Substitutions in a minibinder against a sulfurtransferase

The target was a sulfurtransferase from Gammaproteobacteria.

Target sequence: MNAVSPGADPAVDADGHLLDPQDWSREAAMQLAEREGLALDDRHWEILMAARDFYARFQRSPATRPLLKYLAQTLGPDKATSIYVMQLFGGGTQARTIARLAGLPKPPNCL

Starting minibinder sequence: QNISKEDFDFAMSFLRDYVTYEKRRIAQGGKQHLSPAEEDEKADDLGTRRTGVSFFRRHGVDPDYLIRLLRNQ

Folding the sequences together gives this model.
Amino acid sequence: MNAVSPGADPAVDADGHLLDPQDWSREAAMQLAEREGLALDDRHWEILMAARDFYARFQRSPATRPLLKYLAQTLGPDKATSIYVMQLFGGGTQARTIARLAGLPKPPNCL
Amino acid sequence: QNISKEDFDFAMSFLRDYVTYEKRRIAQGGKQHLSPAEEDEKADDLGTRRTGVSFFRRHGVDPDYLIRLLRNQ
């Protein structure tokens, strides 16, 4: 039996991104979020899953503007504002934080 | 290669957003010193372009041609 131990610390690089994206799970995302002081609720999960879908379609982690545009189409305009996303994931580096928690590589040209 | 209309429209919108940013920067006379917020916006718009460019290249469509068309709107 090759079960991954739940609750184990996920293996991450120096920037906090999963070393192996195939190790991503909701449990891994919660562990990563805990390191940043975030408790993930349904609102967070909608955005994280949209980011993973974006990556599957465009083969790039979304930067902020492409992410907000994608959220507007997939979740609706009320959930696609910079303020809404900032309230959930924090300001300044929200695209990088979202990619990290969604098990995606660092967004292009992200600081 | 077949690109769905939805994917095509998203990728075009990424290129259009970059062209809009580019035109605004030109109108600013090539401002040399950018605030931290302006640097973040620059990085975001370059990432937006890269996403659209890589998508179209991957599907055999010339992104430079598309950007030229958008610039001439």
């Amino acid at each position: 039996m090759n079960a991954v131990s739940p609750g184990a610390d996920p293996a991450v690089d120096a920037d906090g991104h999963l070393l192996d994206p195939q190790d991503w799970s909701r449990e891994a995302a919660m562990q990563l979020a805990e390191r940043e002081g975030l408790a993930l609720d349904d609102r967070h999960w909608e955005i994280l899953m949209a980011a993973r879908d974006f990556y599957a379609r465009f083969q790039r982690s979304p930067a902020t503007r492409p992410l907000l545009k994608y959220l507007a189409q997939t979740l609706g305009p009320d959930k696609a504002t910079s303020i809404y996303v900032m309230q959930l994931f924090g300001g300044g580096t929200q695209a990088r934080t979202i990619a990290r928690l969604a098990g995606l590589p660092k967004p292009p040209n992200c600081l | 290669q077949n690109i769905s209309k939805e994917d095509f429209d998203f990728a075009m919108s990424f290129l259009r957003d970059y062209v809009t940013y580019e035109k605004r920067r030109i109108a600013q006379g090539g401002k040399q010193h950018l605030s931290p917020a302006e640097e973040d916006e620059k990085a975001d718009d370059l990432g937006t372009r890269r996403t659209g460019v890589s998508f179209f290249r991957r599907h055999g469509v010339d992104p430079d041609y598309l950007i030229r068309l958008l610039r001439n709107q």

All structures and outcomes described here were predicted by computation, and none was measured in an experiment.

The first mutant carried D44->G, in helix 2 of the binder. The aspartate had rested against target T64 and hydrogen-bonded to the backbone of T64 and R65. In the prediction, this variant behaved as a weaker binder than the starting design, which remained the incumbent, or best design so far. It could not be placed reliably on the target. Glycine has no side chain to accept hydrogen bonds and tends to loosen a helix, and either effect may have contributed.

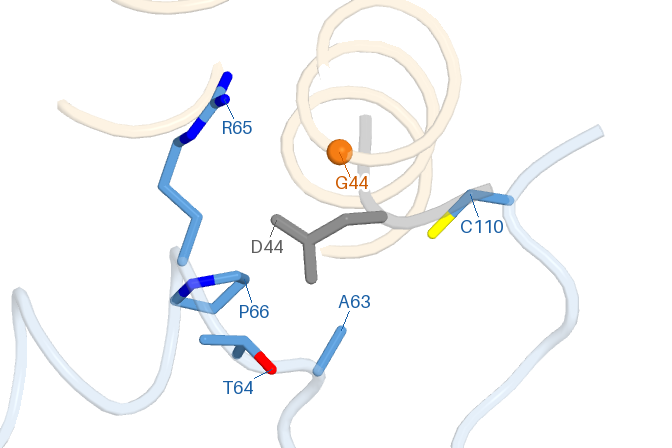
D44->G near target T64, R65 and P66, with the old side chain in gray, the new residue in orange and target residues in blue. The close-ups each come from a single predicted structure, whose polar contacts are dashed; the text follows the consensus of the predictions, so the two can differ.

The substitution G47->A added a methyl group to helix 2, where the glycine had only grazed target P108 and N109. Here the predicted binding came out about the same, and the incumbent was kept. The alanine settled against target P108. Apparently there was room for a methyl, but so small a contact added little.

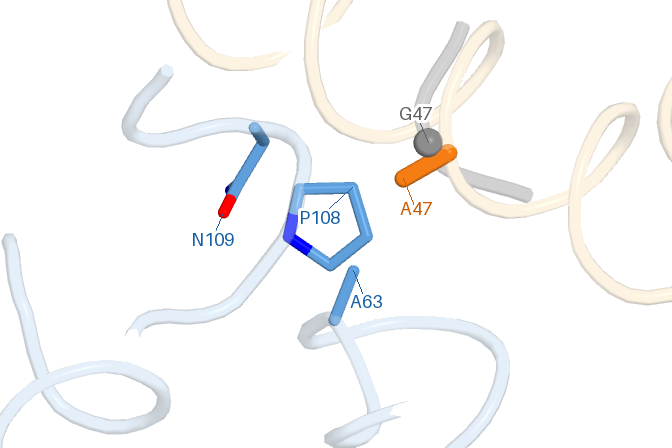
G47->A beside target A63, P108 and N109.

Next, D44->Q put a longer, neutral amide in place of the binder aspartate that held the backbone of target T64 and R65. Per the model, this probably lowered affinity. No dependable bound arrangement emerged. Glutamine can accept hydrogen bonds, but its extra methylene and missing charge may have made it a poor match for backbone groups that suited a short carboxylate.

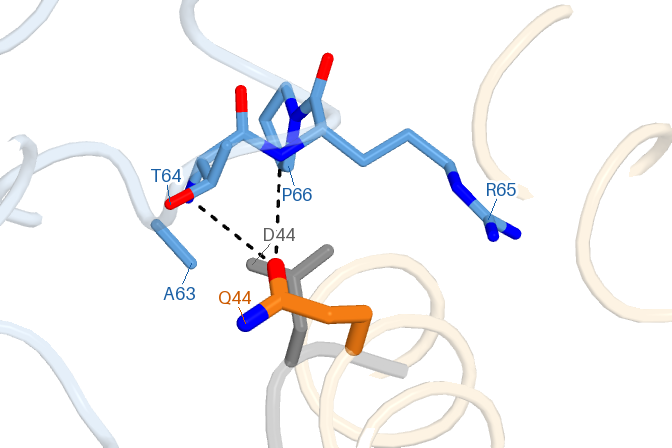
D44->Q with target A63, T64, R65 and P66.

In helix 1, E6->L replaced a glutamate that lay against target R57 and formed a salt bridge with it. The variant behaved in the model as a binder equivalent to the incumbent and was not carried forward. Leucine leaned on target Q73 instead. Either this contact made up for the lost ion pair, or the pair was worth little, as is common for salt bridges exposed to water.

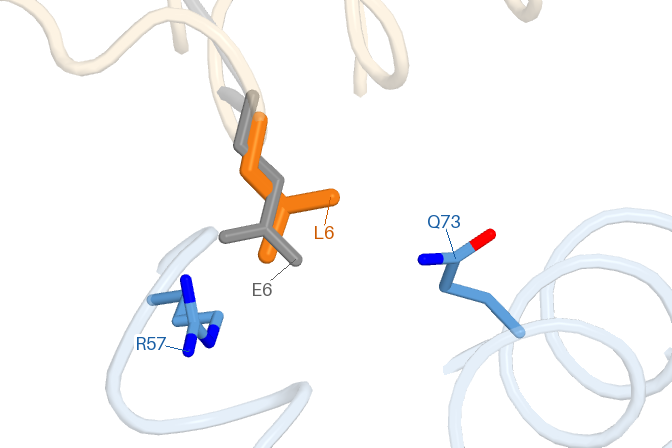
E6->L with target R57 and Q73.

A43->H introduced an imidazole ring into helix 2, where the alanine had sat against target N109. The verdict on this mutant was weaker predicted binding. Despite its greater size, histidine only brushed N109. The ring probably could not use the space that the methyl had filled, a reminder that a larger side chain need not make more contact.

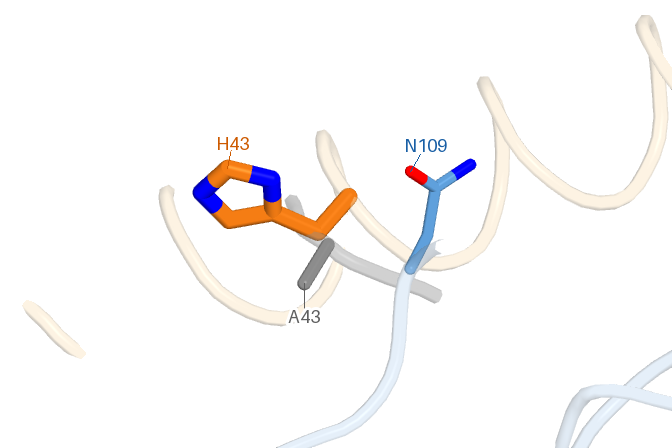
A43->H next to target N109.

F10->N exchanged an aromatic ring in helix 1 for a small polar amide. The phenylalanine had nestled among target F58, K69, Y70 and Q73. According to the model, affinity probably changed little, and the incumbent stayed. Asparagine still touched target F58 and made a hydrogen bond to Q73, while binder E6 lost its salt bridge to target R57 and binder S13 its hydrogen bond to target K69. The new polar contact may have offset these losses, though the contacts alone would have suggested a cost.

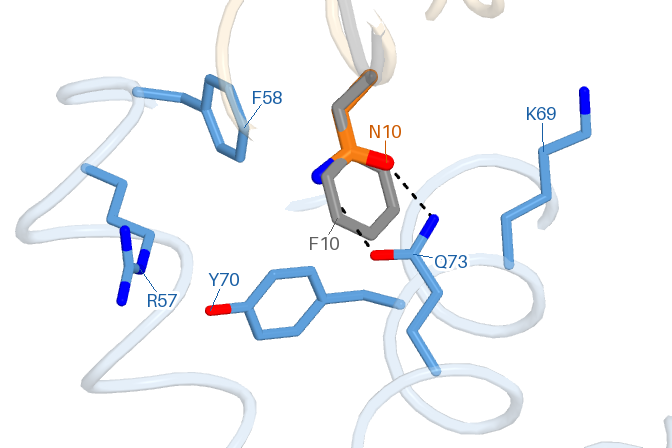
F10->N among target F58, K69, Y70 and Q73.

With E6->Y, tyrosine replaced the helix 1 glutamate that paired with target R57. This variant behaved as a compromised binder in the prediction, and its position on the target was uncertain. Loss of the salt bridge was unlikely to be the whole reason, since leucine had given it up without penalty. The bulky, rigid ring may have been harder to accommodate.

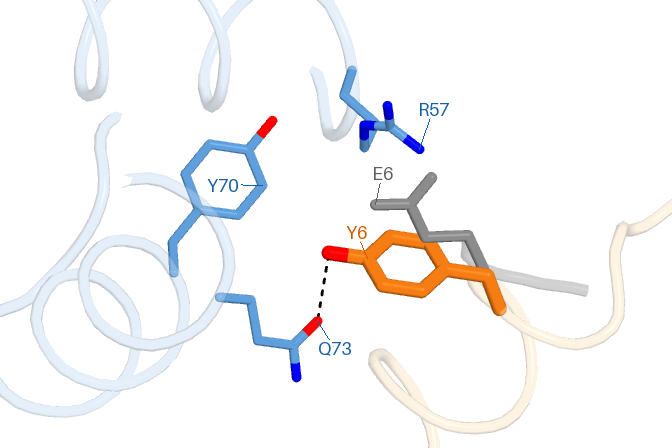
E6->Y with target R57, Y70 and Q73.

F55->Q removed a helix 2 phenylalanine whose ring had lain against target F58. The upshot was far weaker predicted binding, with no trustworthy model of the complex. A flexible, polar glutamine is a poor stand-in for a ring that covers another aromatic ring, so a hydrophobic anchor was probably lost. Binder F10 had touched more of the target yet proved replaceable, so breadth of contact was a poor guide to importance.

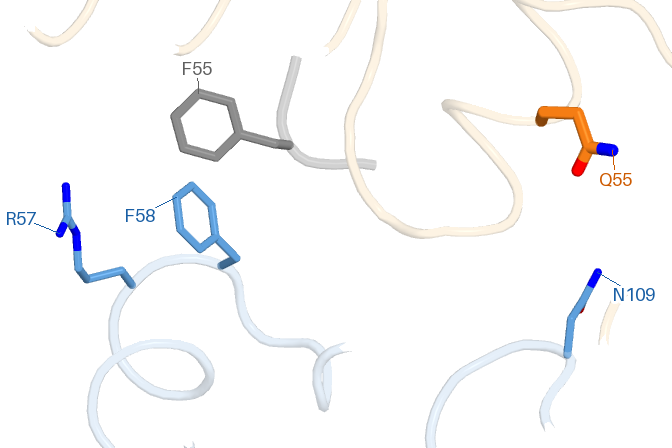
F55->Q laid onto the earlier design's pose, with target R57, F58 and N109.

D44->I placed a branched hydrocarbon where the binder aspartate had hydrogen-bonded to the backbone of target T64 and R65. Per the model, this probably lowered affinity by a large margin. The mutant found no well-defined binding mode. Isoleucine cannot make those side-chain hydrogen bonds, and its branch close to the main chain may also have crowded the target, which would explain why it fared worse than glycine or glutamine.

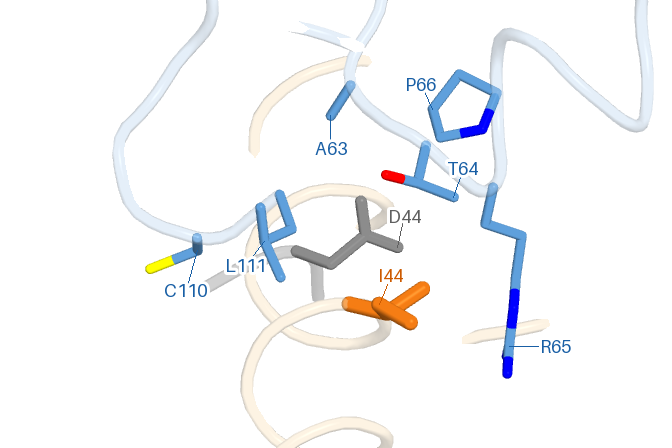
D44->I near target T64, R65, P66 and L111.

One residue along helix 2, D45->A trimmed away a carboxylate that had formed a salt bridge with target R65. The variant behaved as a poorer binder in the model. Alanine made no lasting contact with the target. Farther away, binder E6 lost its salt bridge to target R57, and binder R58 its hydrogen bond to the backbone of target F58. The cost may therefore have involved a shift across the interface and could not be assigned to the missing charge alone.

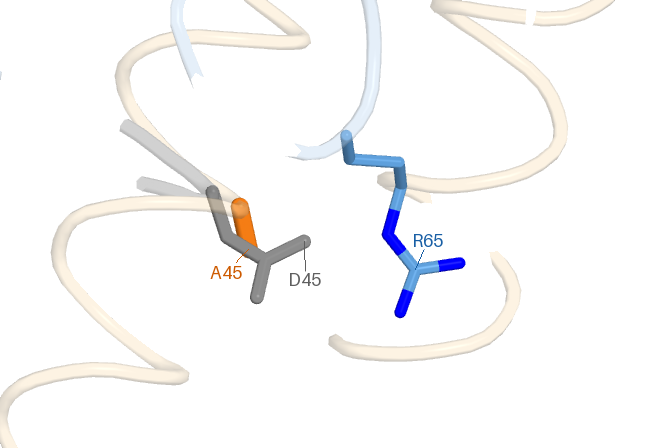
D45->A with target R65.

D44->S offered a small hydroxyl in place of the binder carboxylate that gripped the backbone of target T64 and R65. Here the predicted binding came out weaker. Serine merely skimmed target R65, and binder E6, A43 and T48 lost their respective salt bridge or packing with target R57, N109 and P66. The hydroxyl was probably too short to reproduce the aspartate's hydrogen bonds, leaving the binder less well seated.

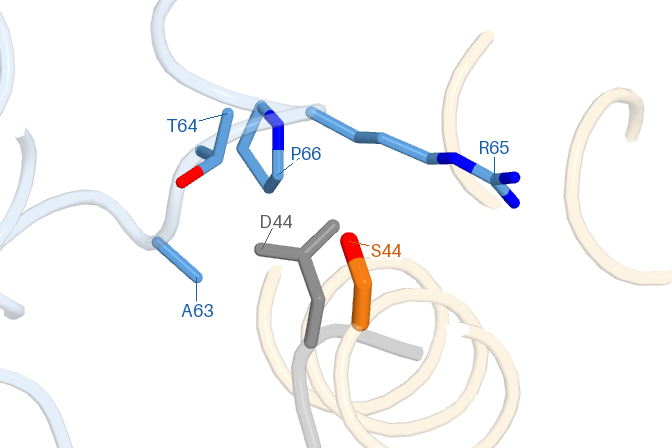
D44->S beside target A63, T64, R65 and P66.

D40->E lengthened an acidic side chain in helix 2 by one methylene. The aspartate had made no consistent contact with the target. By the model's estimate, the substitution probably boosted affinity, and this mutant became the incumbent. Glutamate just reached target G92, a contact too faint to explain the gain. Glutamate favors helices more than aspartate does, so a steadier helix 2 was one possible cause.

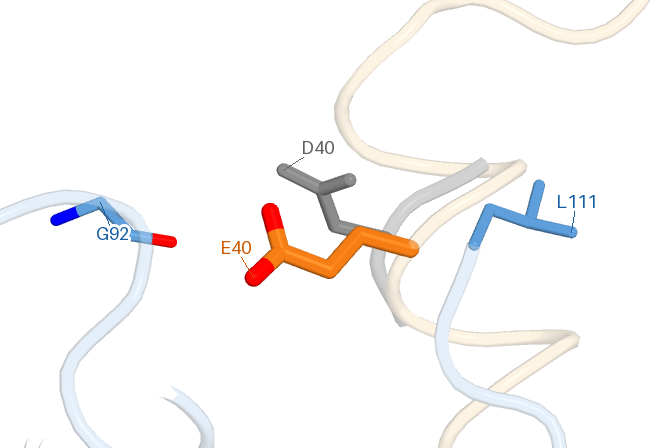
D40->E with target G92 and L111.

On the design now carrying E40, R50->D reversed a charge in helix 2. The binder arginine had lain alongside target R60, another positive side chain. The variant behaved as an improved binder in the prediction and took over as incumbent. Aspartate formed a salt bridge with target R60 and touched P108, while binder T51 gained contact with target F58. Turning a like-charged pair into an attractive one was the likely reason, perhaps helped by closer packing nearby.

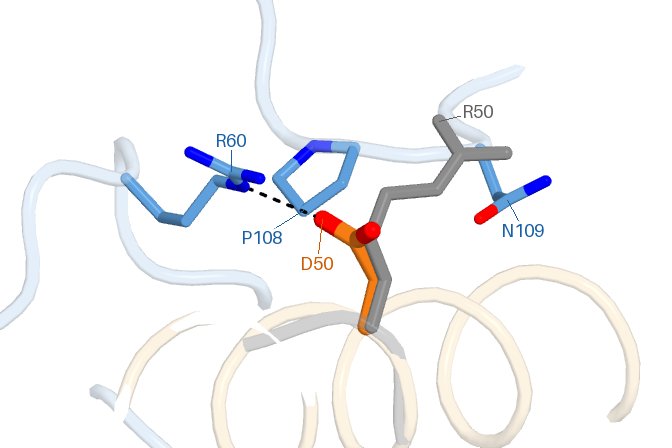
R50->D with target R60, P108 and N109.

R58->Y was made in helix 2 with E40 and D50 in place. In this incumbent, the arginine hydrogen-bonded to the backbone of target R57 and rested on Q59. The verdict was much weaker predicted binding. Tyrosine found no stable partner on the target. Binder D50 lost its salt bridge to target R60, and binder T51 its contact with the same residue. Around target R65, binder Y21 and the backbone of binder E41 gained hydrogen bonds, while binder D17 lost its packing. The arginine may have pinned one end of the interface, so that the binder tilted without it.

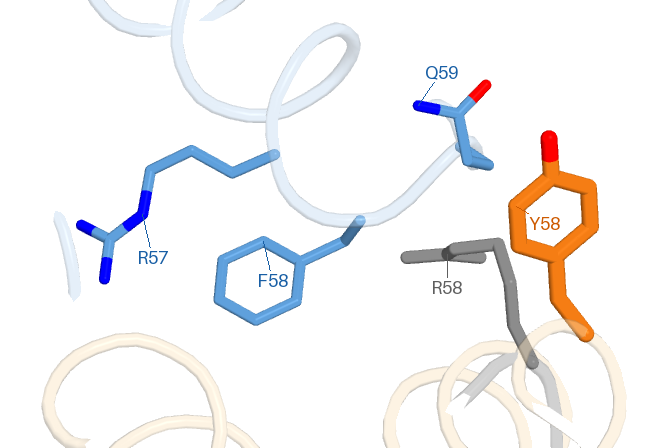
R58->Y beside target R57, F58 and Q59.

D44->Y brought an aromatic ring to helix 2. The aspartate still held the backbone of target T64 and R65, and in this incumbent it also formed a salt bridge with R65. Per the model, affinity was probably about unchanged, and the aspartate was retained. Tyrosine lay against target T64, R65 and L111. Among other rearrangements, binder E41 paired with target R65, binder F14 traded target F58 for K69, and binder L46 left target N109. The broad ring and the new ion pair plausibly repaid the lost hydrogen bonds, although the earlier substitutions at this position had been tested without E40 and D50.

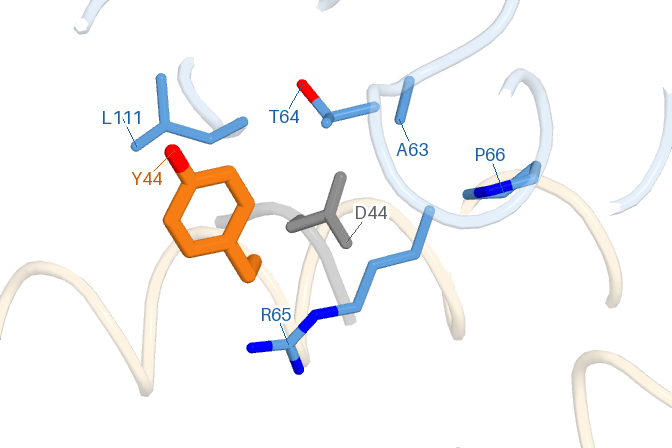
D44->Y among target T64, R65, P66 and L111.

G47->H put a ring on the helix 2 glycine that lightly touched target P108 and N109. In the model, this variant behaved as a weaker binder than the incumbent. Histidine hydrogen-bonded to the backbone of target S61 and pressed against P62, A63 and P108. However, binder S13 lost its hydrogen bond to target K69, and binder D17 and A43 lost their packing with target R65 and L111, respectively. Where a methyl had fitted, the ring probably acted as a wedge, gaining local contacts at the expense of others.

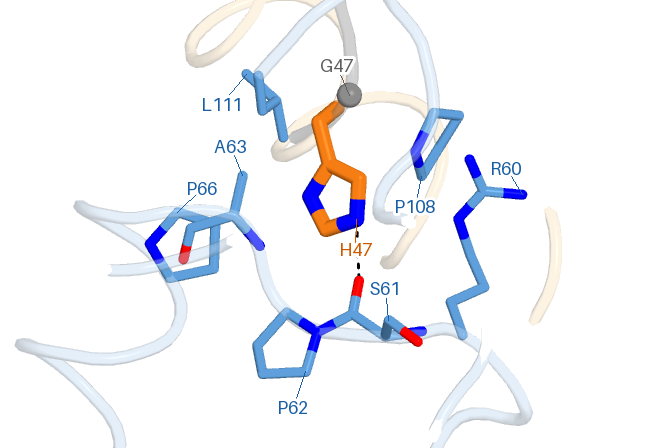
G47->H with target S61, P62, A63 and P108.

D45->T put a neutral threonine in place of the helix 2 aspartate paired with target R65. The upshot was stronger predicted binding, and the mutant became the incumbent. Threonine itself had no persistent target contact. The backbone of binder A43 gained a hydrogen bond to target N109, while binder D44 lost its salt bridge to target R65. A charge at position 45 was evidently dispensable here, and threonine may have subtly reseated the helix. The contacts did not settle why it differed from alanine, which had been tried on the starting design.

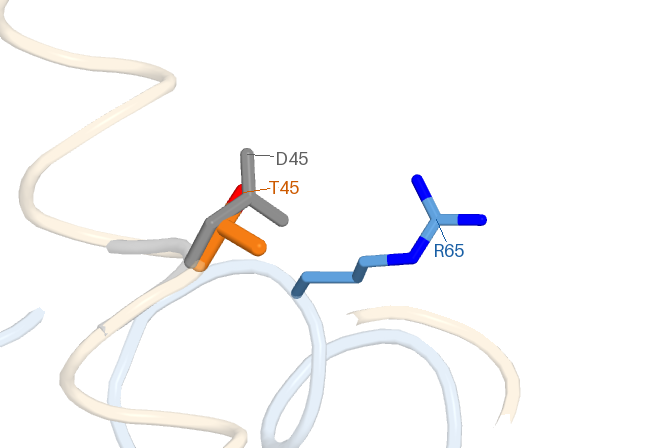
D45->T with target R65.

T51->W greatly enlarged a helix 2 residue that was tucked against target F54, F58 and R60. According to the model, this probably cut affinity sharply, and the incumbent stood. Tryptophan contacted target F54, F58 and P66, but binder F14 lost both of those phenylalanines and touched target K69 instead. Binder F10 picked up target F54, and binder E6 lost its salt bridge to target R57. The indole seemed to compete with the binder's own F14 for a hydrophobic patch that was already well filled.

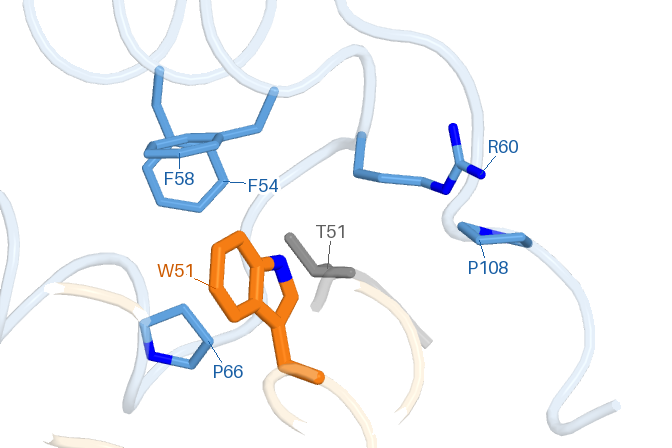
T51->W among target F54, F58, R60 and P66.

The best design overall combined D40->E, R50->D and D45->T. It was predicted to bind far better than the starting design, and its interface was modelled with confidence.

Final sequence: QNISKEDFDFAMSFLRDYVTYEKRRIAQGGKQHLSPAEEEEKADTLGTRDTGVSFFRRHGVDPDYLIRLLRNQ

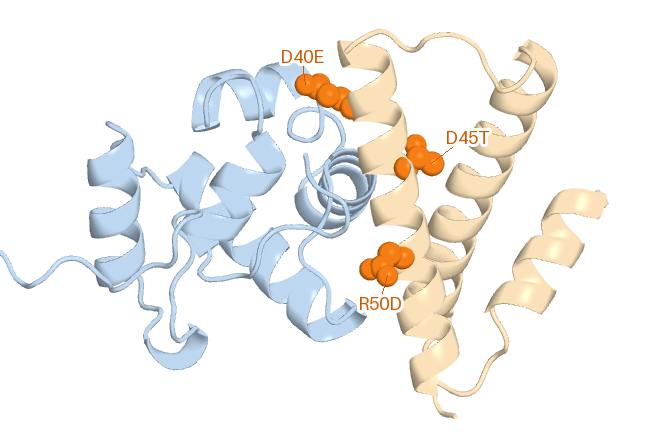
The whole final complex, with the target in pale blue, the binder in pale orange and the changed side chains E40, T45 and D50 as orange spheres.

Taken together, the predictions favored a binder that covered target F54 and F58 with closely fitted side chains: phenylalanine at binder position 55, a small residue such as threonine at 51, and F14, which was never varied. Around this patch, acidic binder residues met the target's positive charges, with E6 and D7 facing R57, D17 facing R65 and K69, and D50 facing R60. Aspartate was preferred to arginine at binder position 50, whereas position 6 also accepted leucine.

The predictions also favored contacts to the target backbone from binder R58 and D44, with tyrosine the only tolerated alternative tried at 44. Small residues suited binder positions 43 and 47, near the target loop containing P108 and N109, and position 10 accepted either phenylalanine or asparagine. Glutamate at 40 and threonine at 45 helped, probably indirectly. The binder changes to avoid were, above all, glutamine at 55, isoleucine at 44, tyrosine at 58 and tryptophan at 51, followed by glycine, serine or glutamine at 44, histidine at 43 or 47, tyrosine at 6 and alanine at 45.